Variants of a minibinder against an alphaproteobacterial acylphosphatase

The binder covers a patch of acylphosphatase from Alphaproteobacteria made up of two strands, their adjoining loops and part of a helix. Leucine, valine and proline side chains give this surface a partly hydrophobic character, and polar and acidic groups lie among them. The binder is a 90-residue minibinder that meets the patch with its first two helices. All structures and binding effects described here are predicted by computation, and none has been measured.

Target sequence: MGRLSVLARISGRVQGVGYRDWCADEARKHGLTGWVRNRKDGLVEALFCGSQDAVEEMLEQARSGPRWANVDDIQTSPVLEPEEHETFERKPTV

Starting binder sequence: SNAGKTKAEIEAETLHKQTLWQTRLHVKSDPLTDENIIKLARYIKRNLPYMTPELQKEMIKKSIEALKGKSADAAERFKKLFKEVMKEPQ

Structure prediction before any mutation:
Amino acid sequence: MGRLSVLARISGRVQGVGYRDWCADEARKHGLTGWVRNRKDGLVEALFCGSQDAVEEMLEQARSGPRWANVDDIQTSPVLEPEEHETFERKPTV
Amino acid sequence: SNAGKTKAEIEAETLHKQTLWQTRLHVKSDPLTDENIIKLARYIKRNLPYMTPELQKEMIKKSIEALKGKSADAAERFKKLFKEVMKEPQ
Repeated sequence: MGRLSVLARISGRVQGVGYRDWCADEARKHGLTGWVRNRKDGLVEALFCGSQDAVEEMLEQARSGPRWANVDDIQTSPVLEPEEHETFERKPTV
Repeated sequence: SNAGKTKAEIEAETLHKQTLWQTRLHVKSDPLTDENIIKLARYIKRNLPYMTPELQKEMIKKSIEALKGKSADAAERFKKLFKEVMKEPQ
């Protein structure tokens, strides 16, 4: 079964509301690998690696996020070059 | 449906569907510079050997259609660049 990688840029009230911890837990439940981080411009940025079905389900869940989040938009782009991620982890803010 | 299909046929159809999904996302989300068209071409090339000949033809046809929907120039550049990518050594 092929794997794909999708980069998501998540805007709204998404920092300081537990979004990254929620995102990492939810991604792991879907069997995804990759990472999530805050950006200094206010976005949450995430890489989701796995099957198409798992990535699509994760992106749908990411529109809600944790209780205190308010997601305005999710911009996605593919990462077409092969990547290896063994886990799903939080990364430092950039 | 999956009735009457081998595991290999199901896997090829799944890969074709996923490759096409990523192709359409790339065309939608990224500037269609020659560099990005070459990245797409290489991605398609890596996945083609795991598809049937019919699915390979469909993959290429639908990739061109997706590019043409955004820019006829990008579709023509993809045709030329894909031929060059297919010649690259493994």

Each candidate is made from the parent, meaning the best design so far, and is compared with it. Edits always refer to the binder.

1. Q22Y/Y43I ranks far lower than the starting design. In the parent, Q22 on helix 1 lies against the target's L4 and hydrogen-bonds to the backbone of its S5, while Y43 on helix 2 rests on target L80. The candidate cannot be placed reliably, so its contacts are unknown. Tyrosine may crowd the strand, and isoleucine may cover L80 less well than a ring, but the two effects cannot be separated.

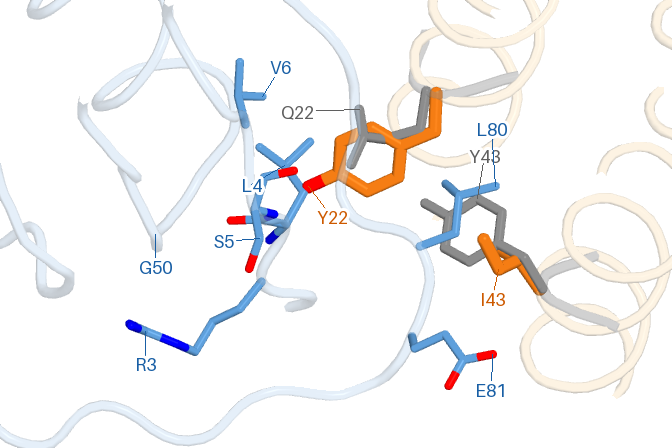
Q22Y/Y43I laid onto the parent's pose near target L4, S5 and L80, with old side chains in gray, new ones in orange and target residues in blue. In every panel, a dashed line is a polar contact in that particular model; the discussion ignores those that don't recur across predictions.

2. W21Y is predicted to bind far worse. The parent's W21, on helix 1, spans target L4, V6, Q52 and E56 and donates a hydrogen bond to E56. Tyrosine is also an aromatic donor, yet it yields no dependable binding mode. Its single ring probably cannot cover the hydrophobic residues and reach the carboxylate as the indole does.

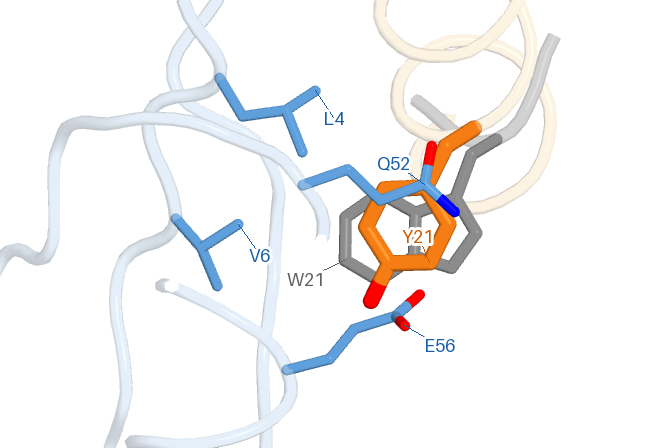
W21Y beside target L4, V6, Q52 and E56.

3. With Q18M, the candidate ranks far lower. Q18, on the binder's helix 1, contacts target G2, L4 and Q52 and hydrogen-bonds to the G2 backbone. Methionine has a similar length but no amide, and the modelled complex becomes uncertain. This single edit suggests that the position needs polar bonding as well as bulk.

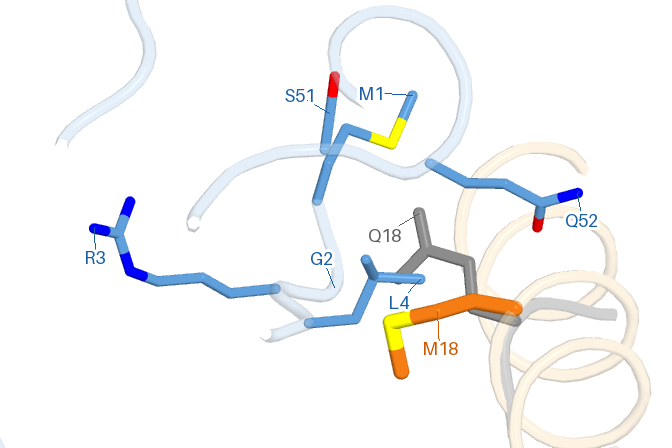
Q18M with target G2, L4 and Q52.

4. T14I/Q22L ranks lower than the parent. Both edits are on helix 1, where T14 makes no consistent contact with the target. Leucine at position 22 could in principle lie against target L4, but it cannot reproduce glutamine's hydrogen bond to the target's S5 backbone, and it branches closer to the helix. With no trustworthy placement for the candidate, neither edit can be singled out.

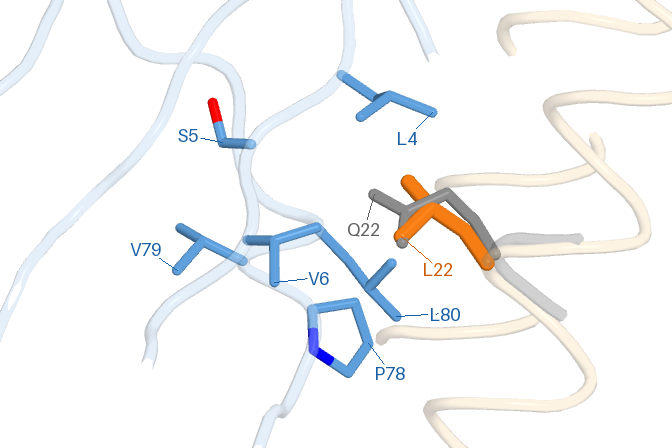
Q22L among target L4, S5, V6 and P78.

5. The helix 1 pair T19I/L25F is predicted to bind far worse. The binder's T19 has no regular partner, whereas its L25 sits against target V6, S77 and P78. A rigid phenyl ring may be too large for that space. The candidate's position is unresolved, however, and an effect of T19I cannot be excluded.

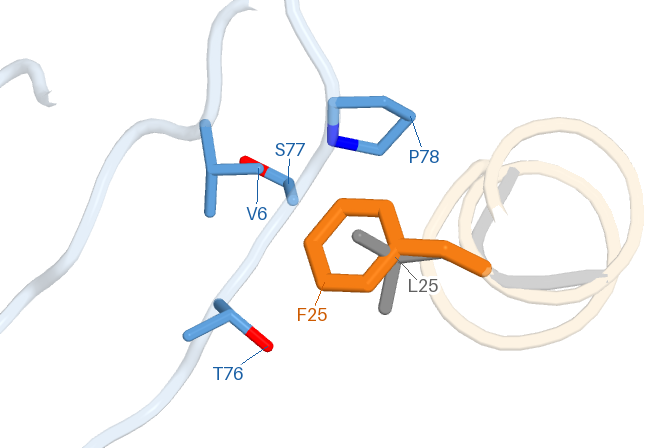
L25F laid onto the parent's pose, facing target V6, S77 and P78.

6. K39R ranks far higher, and this candidate becomes the parent. On helix 2, the lysine only grazes target L80 and E81, while the arginine forms a salt bridge with E81. Both side chains are positive, so the gain probably comes from geometry: the guanidinium group reaches slightly farther and presents a flat array of hydrogen-bond donors well suited to a carboxylate.

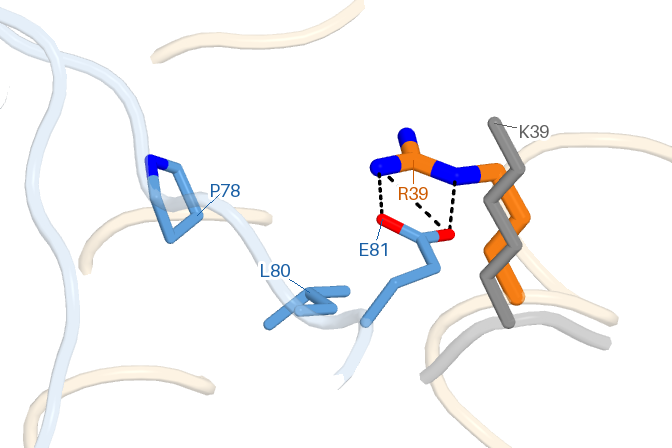
K39R next to target P78, L80 and E81.

7. R46Q is predicted to bind worse than the new parent. R46, on helix 2, hydrogen-bonds to the backbone of target L80 and leans on target P82. Glutamine keeps the bond but lies against L80 instead, and the binder shifts. Its H26 and S29 gain hydrogen bonds to the target's T76 backbone, and its L25 reaches target L59. In exchange, binder Q18 loses its packing and backbone hydrogen bond with target Q52, and binder W21 loses its bond to target E56. The new contacts apparently do not repay these losses.

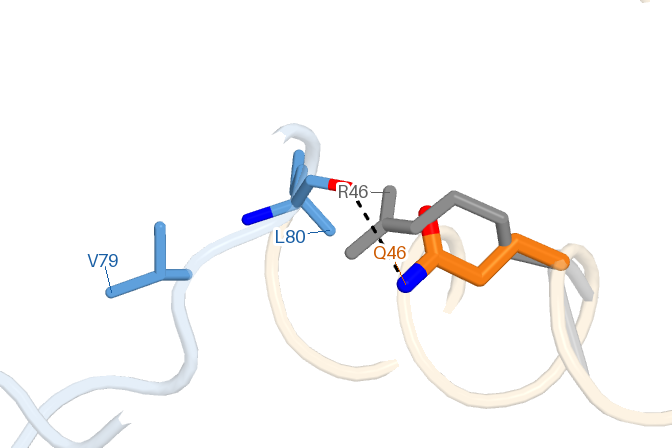
R46Q near target V79 and L80, with the parent laid onto the new pose.

8. For H26N/R39E, the ranking is far lower. In the parent, H26 on helix 1 covers target P78 and L80, and R39 pairs with target E81. No reliable complex emerges for the candidate. Glutamate would set one negative charge against another, and asparagine offers less packing surface than histidine, so either edit could contribute.

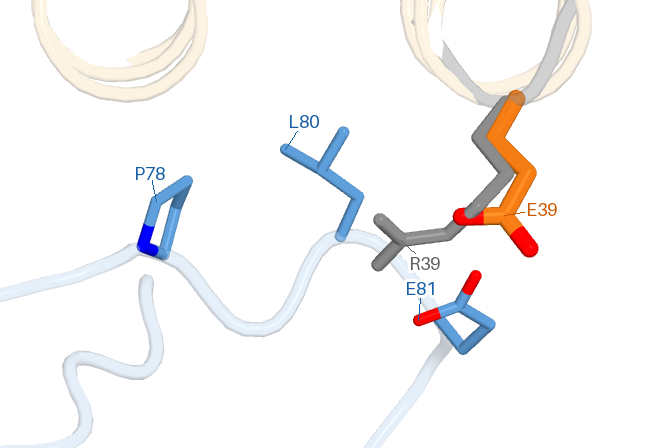
R39E laid onto the parent's pose beside target L80 and E81.

9. Q22W/Y43N ranks far below the parent. There, binder Q22 lies against target L4 and P78 and bonds to the S5 backbone, while binder Y43 covers target L80. The candidate has no well-defined pose. Plausibly, tryptophan overfills the first site while the small, polar asparagine leaves the leucine at the second exposed.

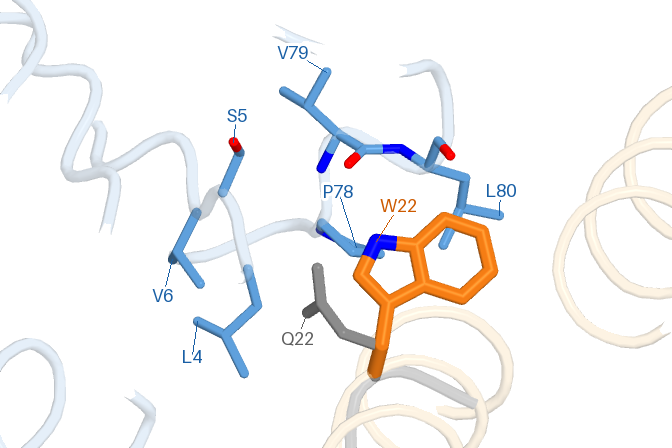
Q22W laid onto the parent's pose among target L4, S5 and P78.

10. Predicted binding is far worse with W21Q/D30N. D30, in a binder loop, makes only glancing contact with target S77, whereas W21 lies broadly across target L4, V6, Q52 and E56. The new contacts cannot be assigned with confidence. Loss of the indole is the likelier cause, given the result for W21Y alone, although D30N is not tested separately.

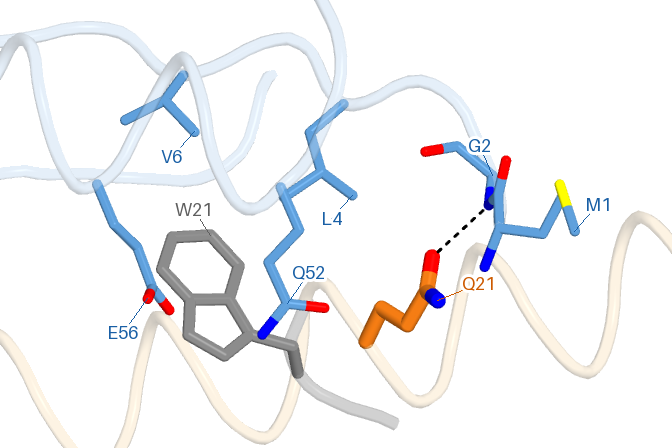
W21Q with target L4, V6, Q52 and E56.

11. Q22A/Y50D ranks higher, and both edits are carried forward alongside K39R. Alanine gives up the hydrogen bond to the target's S5 backbone and only brushes its L4 and P78, and binder L25 loses contact with target V6. Position 50, in a binder loop, has no lasting target contact before or after. The contacts therefore do not explain the gain. Alanine may stabilize helix 1, or aspartate may suit the loop, but neither edit can be credited alone.

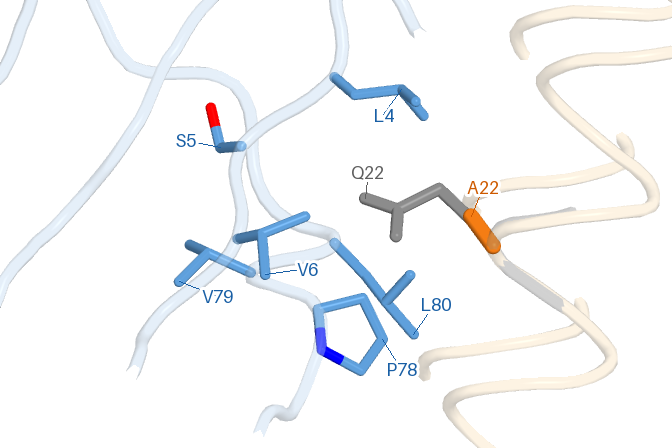
Q22A near target L4, S5 and P78.

12. Against this parent, S29T/R46M is predicted to bind far worse. S29, on helix 1, sits against target S77, while threonine only skims target T76, S77 and P78. Methionine at position 46 loses arginine's hydrogen bond to the target's L80 backbone and its contact with P82, keeping just a light touch on L80. Binder Q18 gains contact with target G2, which seems little compensation for loosening both helices.

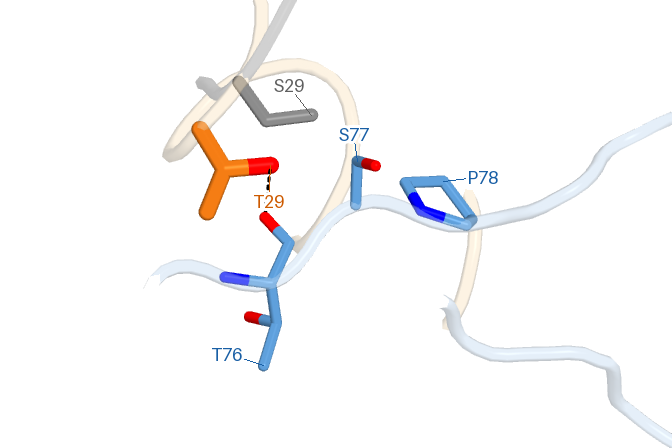
S29T facing target T76, S77 and P78.

13. The candidate carrying L25P/Y43H ranks far lower. The parent's L25 lies along target T76, S77 and P78, and its Y43 on target L80, but no credible placement is found after the edits. Proline lacks the backbone hydrogen that a helix needs and may distort helix 1 within the binding face. Histidine, smaller and more polar than tyrosine, may add to the loss.

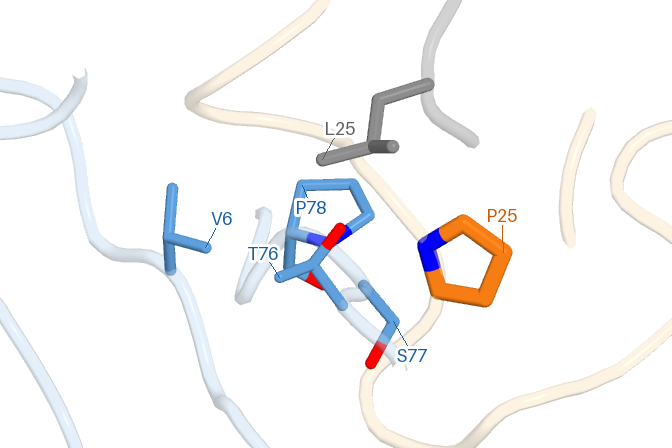
L25P laid onto the parent's pose near target T76, S77 and P78.

14. L25H/H26Y is predicted to bind worse. Histidine at position 25 keeps contact with target P78 but not T76 or S77, while tyrosine at position 26 covers target P78 and L80 as its predecessor does. Binder S29 and D30 gain hydrogen bonds to target S77, and binder Q18 meets target G2. Leucine's lost packing may outweigh these additions, though the edits are not tested apart.

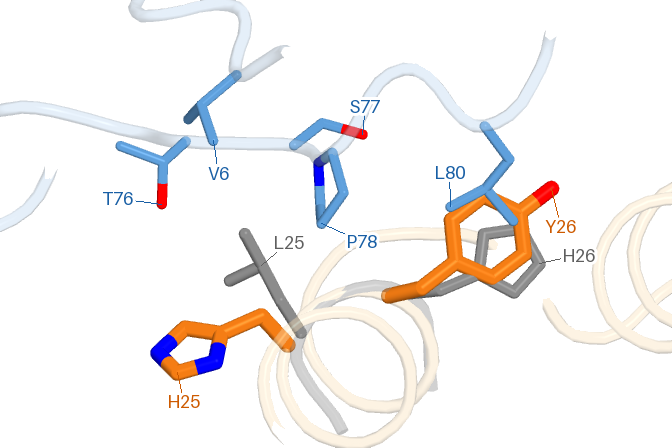
L25H/H26Y against target T76, S77, P78 and L80.

15. W21N/H26M ranks far lower. Asparagine at position 21 contacts and hydrogen-bonds to target Q52 but gives up target L4, V6 and E56. Methionine at position 26 retains target P78 and loses L80. Binder Q18 also trades its packing against target L4 and Q52 for G2, and binder L25 leaves target T76. The overall loss of hydrophobic coverage probably costs more than a new polar bond returns.

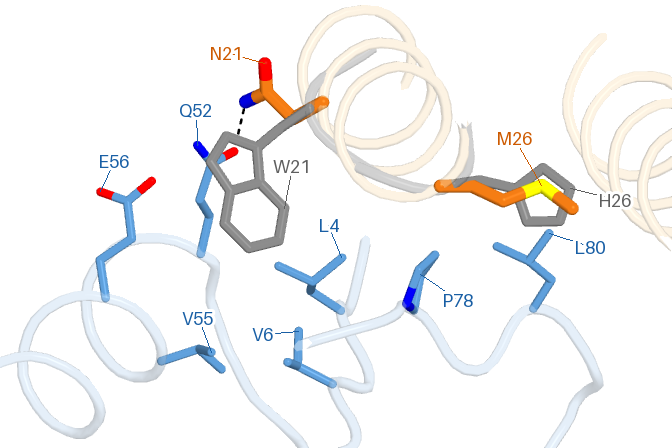
W21N/H26M with target L4, V6, Q52, E56, P78 and L80.

16. With A22L/L25K, the binder is predicted to bind far worse. In the parent, A22 scarcely reaches target L4 and P78, and L25 rests on target T76, S77 and P78. The candidate's arrangement on the target is uncertain. Leucine restores bulk at position 22, and lysine would bring a charge into a packed site where it may be poorly solvated, so both edits are possible causes.

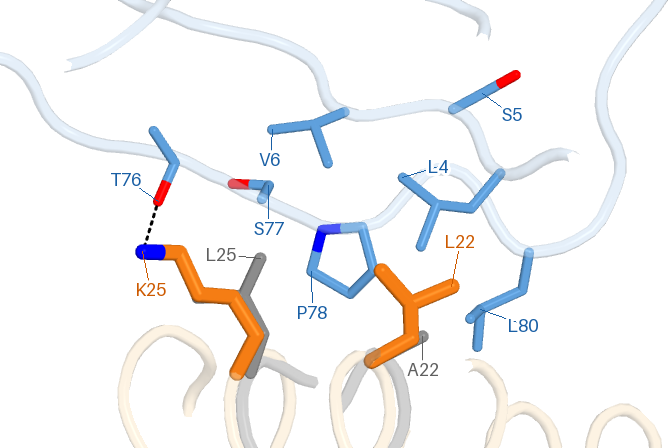
A22L/L25K beside target L4, T76, S77 and P78.

The best design overall is candidate 11, which differs from the start by Q22A/K39R/Y50D. It ranks far higher than the starting design, and its interface is predicted with confidence.

Final binder sequence: SNAGKTKAEIEAETLHKQTLWATRLHVKSDPLTDENIIRLARYIKRNLPDMTPELQKEMIKKSIEALKGKSADAAERFKKLFKEVMKEPQ

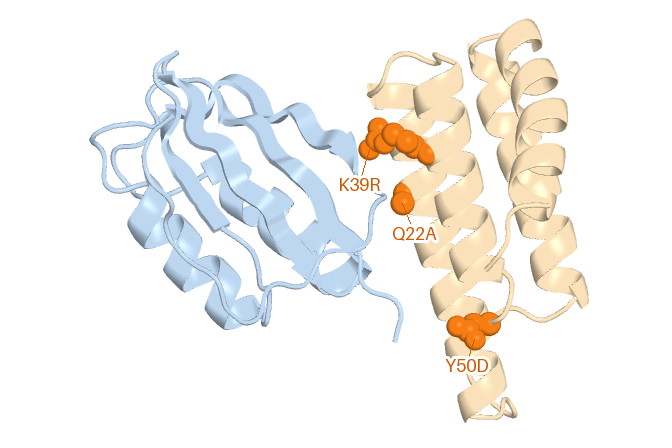
The final complex, with the target in pale blue, the binder in pale orange and the side chains that differ from the start as orange spheres.

On helix 1, the predictions favor tryptophan at position 21, covering target L4, V6 and Q52 and bonding to E56, and glutamine at position 18, bonding to the backbone of target G2 and Q52. Single edits support both preferences. Paired edits, which are less conclusive, point to leucine at 25, histidine at 26 and a small serine at 29 along the target's T76 to L80 stretch. Binder K17 also contacts target Q52, but is untested. Alanine is enough at position 22, at least alongside Y50D.

On helix 2, the predictions favor arginine at 39 for the salt bridge to target E81, and arginine at 46 to reach both the target's L80 backbone and P82. Tyrosine at 43 appears to suit target L80, although it is only ever replaced together with another edit. The changes to avoid are a smaller side chain at 21, loss of the amide at 18 and loss of arginine's reach at 39 or 46. Less certainly, the predictions also disfavor bulky hydrophobic residues at 22, an acid at 39, and a proline, aromatic ring or charge at 25.